A tryptophan, set in a helix just after a glycine, is the landmark of this site on a DinB-like domain-containing protein from Algoriphagus. Its broad ring offers a surface for packing, and the third helix of our 71-residue minibinder lies against it.

Target: MKTLFSFAIIFLAGVIPTFSQTTNDFLVKQLEYSHSSENWFAPINVATEGINATQANWHDESENHSIAQLVSHLVFWNDRLLQAIKGNPAPQFEGDNEETFSEISEDEWTNMVEKLDQIMNEIEVETKKLEGKQLEGWSETLANIAAHNAYHTGQIVYIRKQNNWWR

Starting binder: GEDERKRIIAILAELVPKSEGDAELSKRLYALIKELIDAAEEIGAPELDEFIEDAEYLHRKVAQSMVGQMY

Predicted structure:
């Protein structure tokens, strides 16, 4: 009798989302919060909304990266992760990481923002497909990229606040 | 045999860290491990399950190394 009740409780928990359900649910939520779903902080979609190419390429007198350089850097790393999870890893990057903070021409800015959004959507789709050992094996890398996305999104918001371009 | 499969995994496990920072070696190693996994899965024998799991782990490690270190 108690074994039957315990088994029924486990089945109901499997139908109703719980914190014991999967690492997948937690991981997908973190990817979404850094991408398109506002929670504790602005996601990248909010941080880039309404920014034109001139604002994106703005630099102060420092060697700090522009919004455009930050977006190109995010595109580079998110795409490499996406392709690796899909089974098509690009050859190892042998350049300096600074090279990934590329300038974006004015006519390419909108396309790069759309590309980043699409790549992040695809990462979420691929993450939802992961199960078992594949999920376990990729989970730390996926958590790291969610944090990396939020880290640079914070820099974008800072630049916008600095210039009175934020809300 | 089991001994031979474990030797193959041990060799791959030594090569995986050496492929880090070597674009050509990592690319070749990734393709090789994928072929071994596919061949073992085609056979479908239960005694190959551990070999497949170990190879998949190493396959992921190569893929993650090829992604690189993000800042």
């Amino acid at each position: 009798m108690k074994t039957l009740f315990s088994f029924a409780i486990i089945f109901l928990a499997g139908v109703i989302p719980t914190f014991s359900q999967t690492t997948n649910d937690f991981l997908v939520k973190q990817l979404e919060y850094s991408h398109s779903s506002e929670n504790w902080f602005a996601p990248i979609n909010v941080a880039t909304e309404g920014i034109n190419a001139t604002q994106a390429n703005w630099h102060d007198e420092s060697e700090n990266h522009s919004i455009a350089q930050l977006v190109s850097h995010l595109v580079f790393w998110n795409d490499r992760l996406l392709q690796a999870i899909k089974g098509n890893p690009a050859p190892q990057f042998e350049g300096d990481n600074e090279e990934t903070f590329s300038e974006i021409s004015e006519d390419e800015w909108t396309n790069m923002v759309e590309k980043l959004d699409q790549i992040m959507n695809e990462i979420e789709v691929e993450t939802k497909k992961l199960e078992g050992k594949q999920l376990e094996g990729w989970s730390e890398t996926l958590a790291n990229i969610a944090a990396h996305n939020a880290y640079h999104t914070g820099q974008i918001v800072y630049i916008r606040k600095q210039n009175n371009w934020w809300r | 045999g089991e001994d031979e499969r474990k030797r193959i995994i041990a060799i791959l496990a030594e090569l995986v860290p050496k492929s880090e920072g070597d674009a050509e070696l990592s690319k070749r190693l990734y393709a090789l491990i994928k072929e071994l996994i596919d061949a073992a899965e085609e056979i479908g024998a239960p005694e190959l399950d551990e070999f497949i799991e170990d190879a998949e782990y190493l396959h992921r490690k190569v893929a993650q190394s090829m992604v690189g270190q993000m800042y």

That tryptophan is target Trp138. Elsewhere, the binder's first loop and second helix meet a target loop running from Gly87 to Glu94, while its tail reaches target Trp77, Asn97 and His148. All structures and outcomes here are computed rather than measured, and real binding may differ. Substitutions are always in the binder, and each mutant is made from, and compared with, the best design so far.

## Mutant 1: Ser19Leu, Ala23Arg

Binder Ser19 grazes target Gln92, and binder Ala23 rests against target Glu94. Enlarging both is likely a setback. No reliable bound arrangement emerges, so contacts cannot explain the loss.

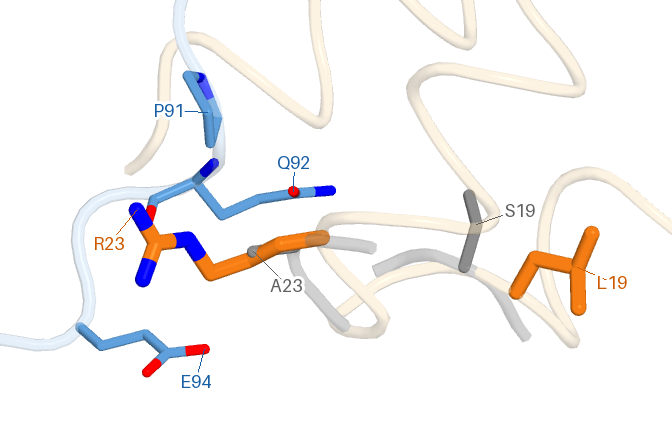
Ala23Arg and Ser19Leu near target Pro91, Gln92 and Glu94, with old side chains gray, new ones orange and target residues blue. Here and below, any dashes link polar atoms that lie close in one sampled model; the discussion ignores those that don't recur across predictions.

## Mutant 2: Arg60Asn, Tyr71Leu

Binder Arg60 hydrogen-bonds to target Gln134 and lies against Gly137 and Trp138. Binder Tyr71 touches target Asn97, its backbone bonding to target His73, His148 and His152. Given these substitutions, predicted binding stays level. Asn60 keeps the bond to target Gln134, and the Leu71 backbone bonds to target Asn97. The salt bridge to target Lys133 passes from binder Glu53 to Asp54, suggesting an even trade.

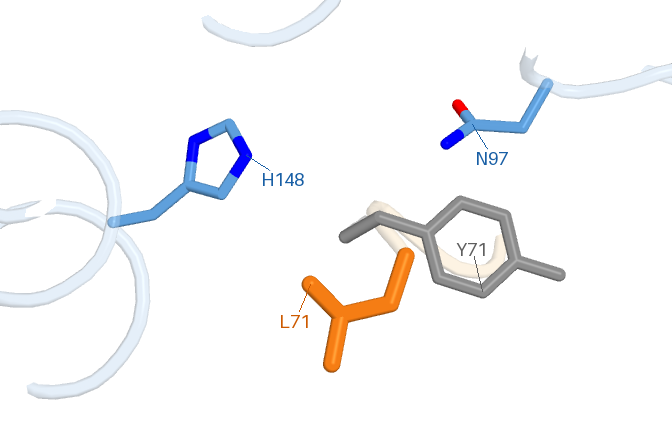
Tyr71Leu beside target Asn97 and His148.

## Mutant 3: Asp22Pro, Ala63Leu, Tyr71Lys

The original residues meet target Gln92 (faintly), Trp138, and Asn97 with the nearby histidines, respectively. This mutant is predicted to bind far less strongly than the best design so far, and its placement is uncertain. Proline may distort the loop, or leucine may crowd the tryptophan, but neither is tested alone.

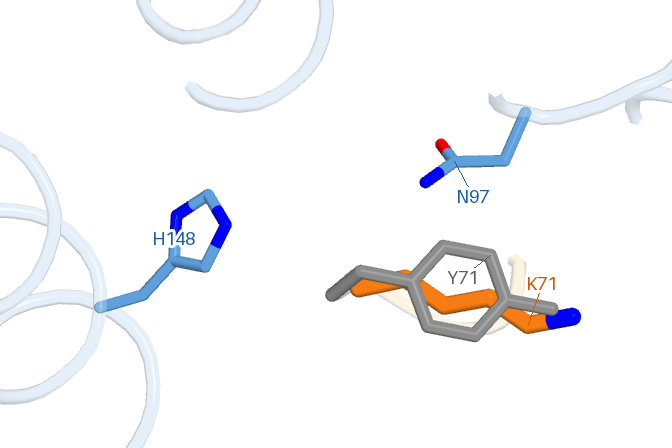
Tyr71Lys with target Asn97 and His148.

## Mutant 4: Gly21Lys, Tyr30Arg

The backbone of binder Gly21 hydrogen-bonds to target Gln92. Binder Tyr30 lies on target Pro89 and bonds to the target's Gly87 backbone. With both replaced, modelled binding appears greatly diminished. There is no dependable complex to inspect, though glycine's backbone freedom and the fit of an aromatic ring against proline are plausible losses.

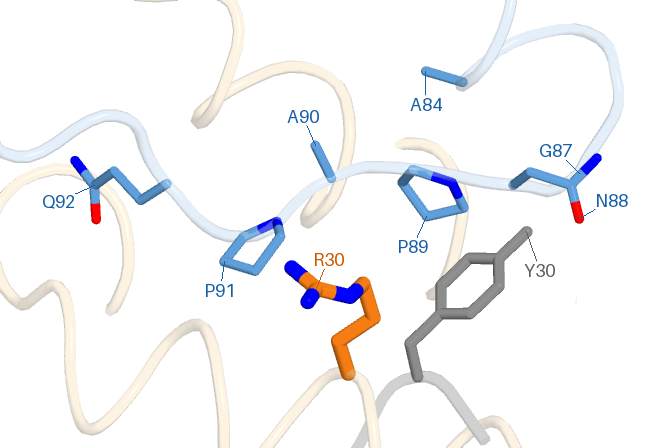
Tyr30Arg by target Ala84 and the Gly87 to Gln92 stretch.

## Mutant 5: Ser26Tyr, Tyr30Phe, Met70Leu

Binder Ser26 skims target Gln92, binder Tyr30 bonds to target Gly87, and binder Met70 nestles among target Trp77, Ile145 and His148. Against the best design so far, expected binding is much weaker. The binder cannot be placed with confidence. Phenylalanine lacks tyrosine's hydrogen-bonding hydroxyl, but either accompanying substitution could matter as much.

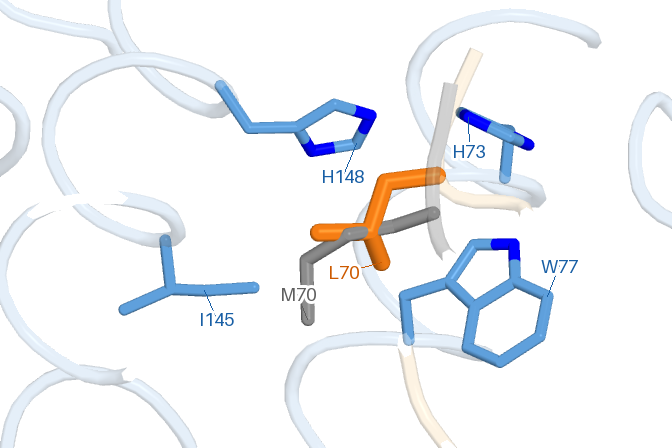
Met70Leu among target His73, Trp77, Ile145 and His148.

## Mutant 6: Glu53Gln, Gln64His

Binder Glu53 forms a salt bridge with target Lys133, while binder Gln64 bonds to the backbone of target Gly137 and leans on Trp138. Computed binding deteriorates sharply with this pair, leaving no trustworthy structure. Removing the charge or introducing a rigid ring could be responsible.

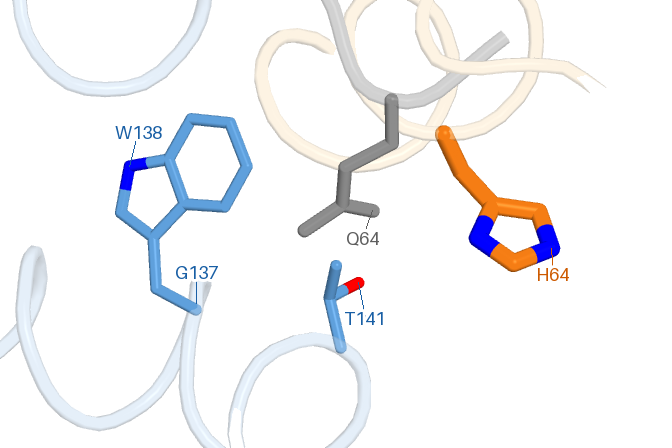
Gln64His near target Gly137, Trp138 and Thr141.

## Mutant 7: Ser26Arg, Met66Trp

Binder Ser26 just reaches target Gln92. Binder Met66 sits against target Pro89, its backbone bonding to target Arg80. These substitutions are likely a major setback. No convincing bound structure results; perhaps the larger side chains cannot fit beside the target loop.

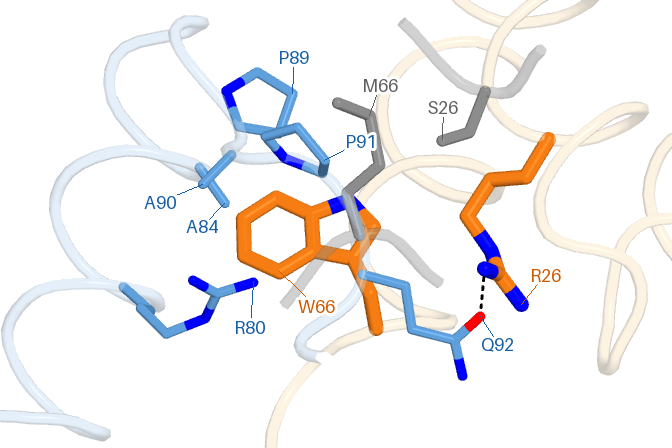
Met66Trp and Ser26Arg around target Arg80, Pro89 and Gln92.

## Mutant 8: Glu20Asn, Met70Pro

Binder Glu20 brushes target Gln92, and binder Met70 contacts target Trp77, Ile145 and His148. Given this pair, predicted binding rises greatly, and both substitutions are carried forward. Asn20 remains peripheral, while Pro70 keeps target Trp77 and His148 but loses Ile145. The contacts do not explain the gain. Proline restricts the backbone and may steady the tail, although its effect is not separated from that of Asn20.

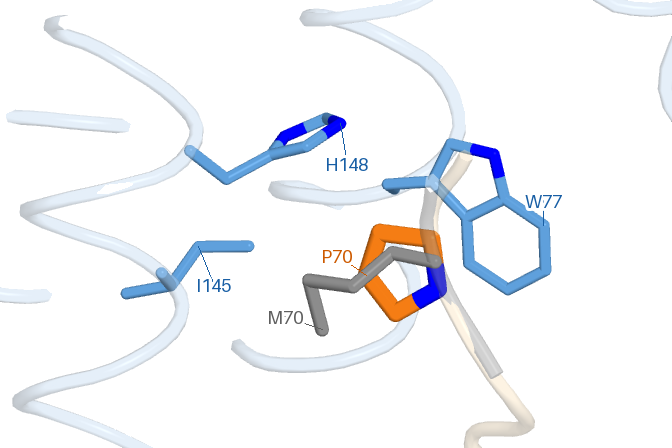
Met70Pro against target Trp77, Ile145 and His148.

## Mutant 9: Val67Ile, Pro70Tyr

Binder Val67 lies against target Arg80 and Leu81, and binder Pro70 against target Trp77 and His148. The mutant is expected to bind less strongly than the best design so far. Yet Ile67 adds target Ala84 and Trp138, and Tyr70 reaches target Ile145. Extra contact need not help: crowding or the loss of proline's rigidity may outweigh it.

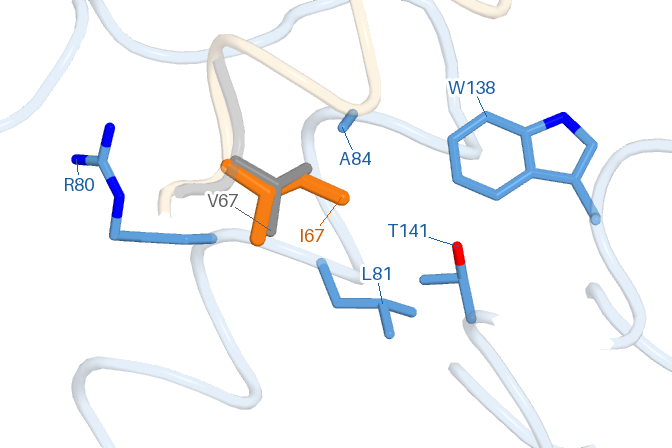
Val67Ile among target Arg80, Leu81, Ala84 and Trp138.

## Mutant 10: Arg60Ser, Tyr71Arg

Binder Arg60 now rests on target Gln134, Gly137 and Trp138, and binder Tyr71 on target Asn97. With these substitutions, modelled binding appears unaffected. Ser60 retains target Gly137 and Trp138, and Arg71 adds a backbone bond to target Asn97. Binder Tyr57 settles onto target Lys133, Glu136 and Gly137, possibly offsetting the lost salt bridge from binder Glu53.

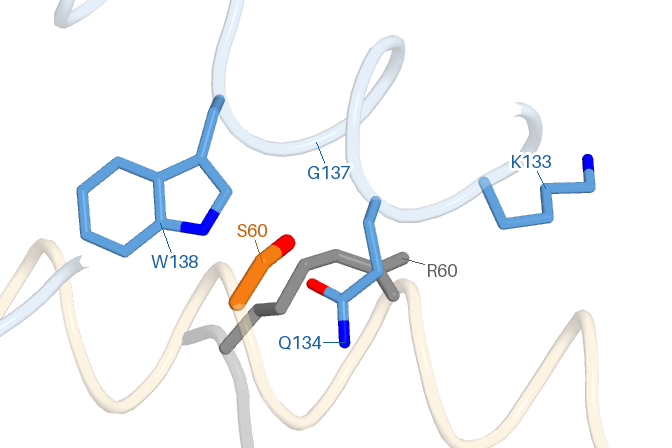
Arg60Ser near target Lys133, Gln134, Gly137 and Trp138.

## Mutant 11: Ser26Asn, Arg60Ser, Ala63Glu

Binder Ser26 grazes target Gln92, while binder Arg60 and Ala63 both touch target Trp138. Compared with the best design so far, predicted binding is far weaker. Those contacts persist, and binder Tyr57 and Glu53 shift as in mutant 10. Since Ser60 is tolerated there, suspicion falls on the other substitutions, particularly a charged glutamate that may have to shed water beside the tryptophan.

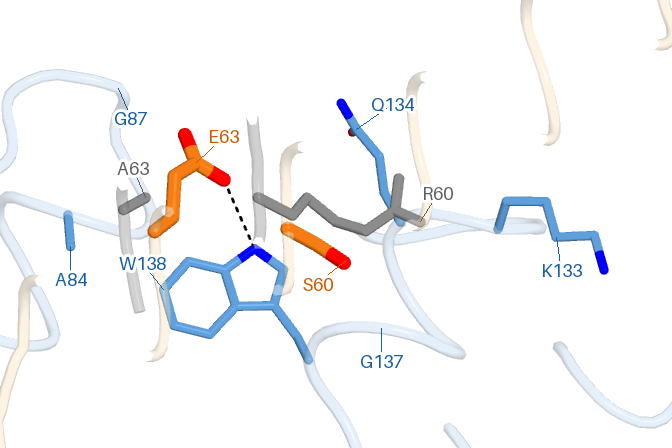
Arg60Ser and Ala63Glu with target Ala84, Gln134, Gly137 and Trp138.

## Mutant 12: Ser65Ile, Tyr71Gln

Binder Ser65 hardly meets target Gln92, and binder Tyr71 lies on target Asn97. This pair is likely an improvement, and both substitutions are kept. Gln71 preserves its predecessor's contact. Ile65 presses against target Gln92, which gains a hydrogen bond from binder Ser26, while binder Arg60 trades target Gly137 for Lys133. Isoleucine may hold the target glutamine in position for bonding, though the credit belongs to the pair.

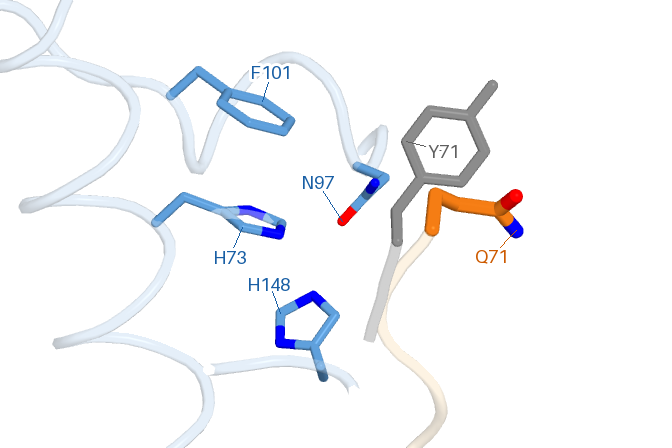
Tyr71Gln beside target His73, Asn97, Phe101 and His148.

## Mutant 13: Ser19Asn, Ala23Leu

The backbone of binder Ser19 now bonds to target Gln92, and binder Ala23 lightly touches target Gln92 and Glu94. In the presence of these substitutions, computed binding appears severely diminished. The bound arrangement is unresolved. As in mutant 1, both positions grow, suggesting that space is limited at one or both.

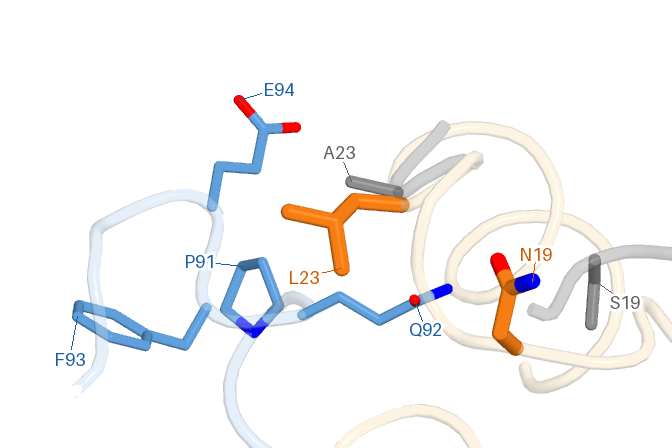
Ala23Leu and Ser19Asn, overlaid on the earlier design's pose, near target Pro91, Gln92, Phe93 and Glu94.

## Mutant 14: Glu56Lys, Arg60Ala, Gln64Ser

Binder Glu56 has no steady target partner. Binder Arg60 touches target Lys133 and Gln134, and binder Gln64 engages target Gly137 and Trp138. Against the best design so far, expected binding is stronger, and all three substitutions are carried forward. Lys56 reaches target Gln134, Ala60 fits against target Gly137 and Trp138, and Ser64 hydrogen-bonds to target Thr141. Binder Glu53 and Tyr57 also gain contacts with target Lys133. Shorter side chains at 60 and 64 may let the helices seat more closely.

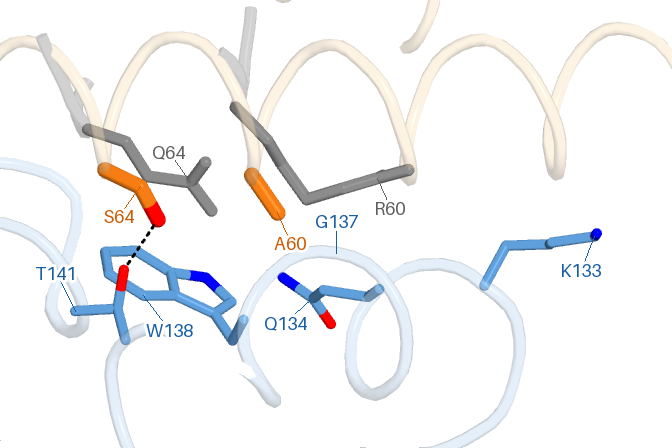
Arg60Ala and Gln64Ser facing target Gln134, Gly137, Trp138 and Thr141.

## Mutant 15: Ser19Ala, Asp22Asn

Binder Ser19 and Asp22 both hydrogen-bond to target Gln92 through their backbones. Predicted binding holds steady when they are replaced. Both bonds survive, presumably because main-chain interactions can accommodate modest side-chain changes. Neither substitution is kept.

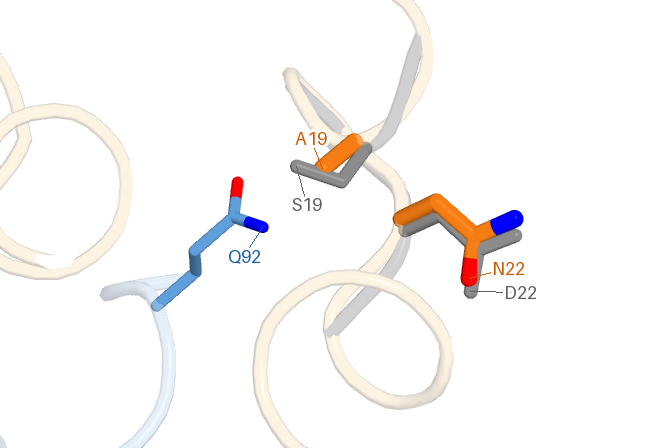
Ser19Ala and Asp22Asn around target Gln92.

## Mutant 16: Asp22Glu, Gln71Ile

Binder Asp22 offers its backbone to target Gln92, and binder Gln71 rests on target Asn97. This pair is likely a wash. Glu22 keeps the bond, while Ile71 only skims target Asn97, suggesting that the terminal side chain contributes little.

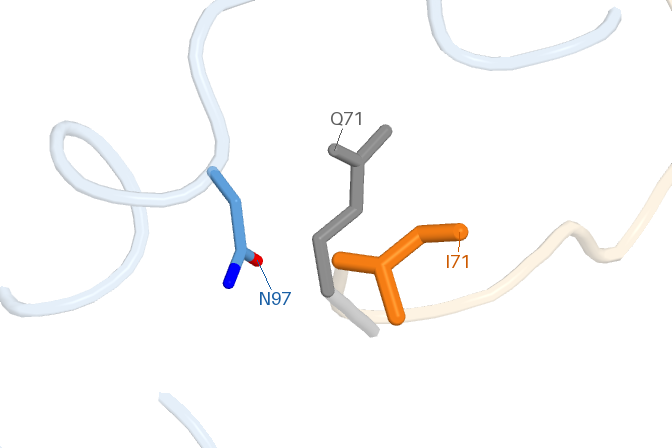
Gln71Ile next to target Asn97.

## Mutant 17: Ala23Tyr, Met66Thr, Gln69Tyr

Binder Ala23 brushes target Gln92 and Glu94, binder Met66 spans target Pro89 and Gln92, and binder Gln69 grazes target Trp77. Given these substitutions, modelled binding drops. Tyr69 stays peripheral, Tyr23 reaches target Ala90 and Pro91, and Thr66 loses target Gln92. Hydrogen bonds from binder Asp22 and Tyr30 also disappear, which points to a disturbed fit along the target loop.

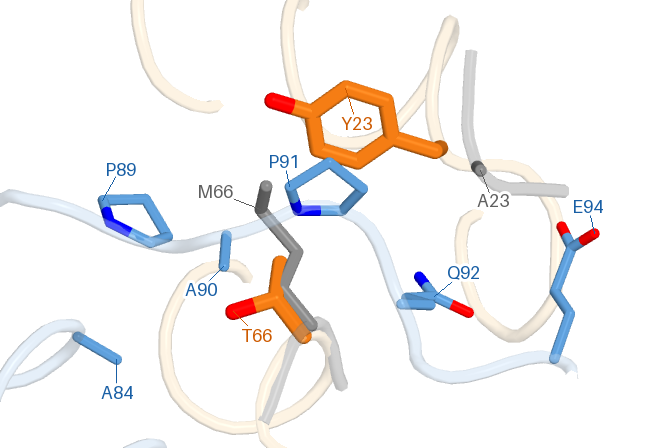
Met66Thr and Ala23Tyr along target Pro89, Ala90, Pro91 and Gln92.

## Mutant 18: Met66Phe, Pro70Ser

Binder Met66 contacts target Pro89 and Gln92, and binder Pro70 contacts target Trp77 and His148. This mutant is predicted to bind much less strongly than the best design so far. Phe66 exchanges target Gln92 for Pro91, and Ser70 leaves both aromatic rings. Binder Ser19, Asp22 and Ser26 lose their bonds to target Gln92, although binder Asn20 gains one. A displaced tail and a disrupted bond network may both contribute.

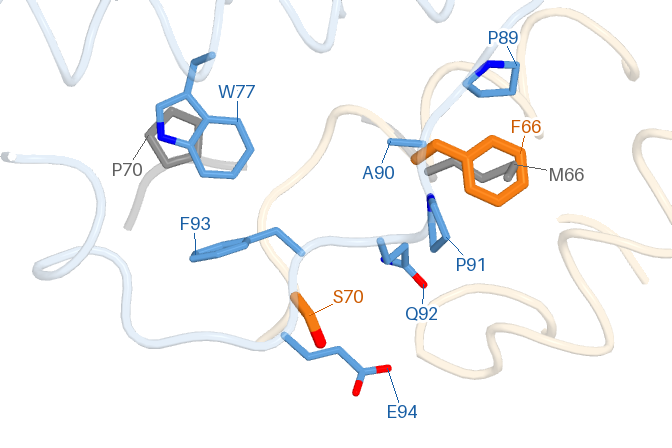
Met66Phe and Pro70Ser with target Trp77 and the Pro89 to Glu94 stretch.

## What the target wants

The best design overall is mutant 14, predicted to bind far better than the start. It carries Glu20Asn, Glu56Lys, Arg60Ala, Gln64Ser, Ser65Ile, Met70Pro and Tyr71Gln.

Final binder: GEDERKRIIAILAELVPKSNGDAELSKRLYALIKELIDAAEEIGAPELDEFIEDAKYLHAKVASIMVGQPQ

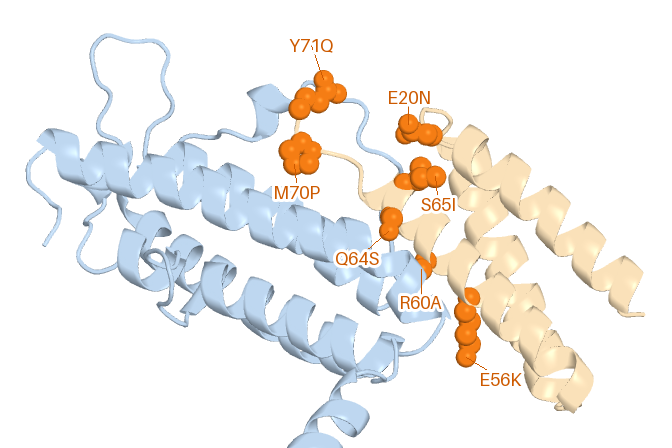
The whole final complex, with the target pale blue, the binder pale orange and side chains that differ from the start as orange spheres.

Because substitutions come in groups, preferences at single positions remain inferences. Around target Gln92, the predictions favor hydrogen bonds from the binder backbone at 19, 21 and 22 and from serine at 26, with small residues at 19 and 23, glycine at 21 and isoleucine at 65. Binder Tyr30 and the flexible Met66 cover target Pro89.

Along the helix bearing target Trp138, they favor compact binder residues: alanines at 60 and 63, serine at 64 and valine at 67. Binder Glu53, Lys56, Tyr57 and Lys61 line this patch, the last forming a salt bridge with target Glu140, while the binder backbone at 66 and 67 bonds to target Arg80. In the tail, they favor proline at 70 against target Trp77 and His148, and position 71 accepts varied side chains.

The predictions disfavor combinations that add bulk at binder positions 19, 23 or 26, replace binder Tyr30, Met66 or Pro70, or put a larger or charged side chain at 63.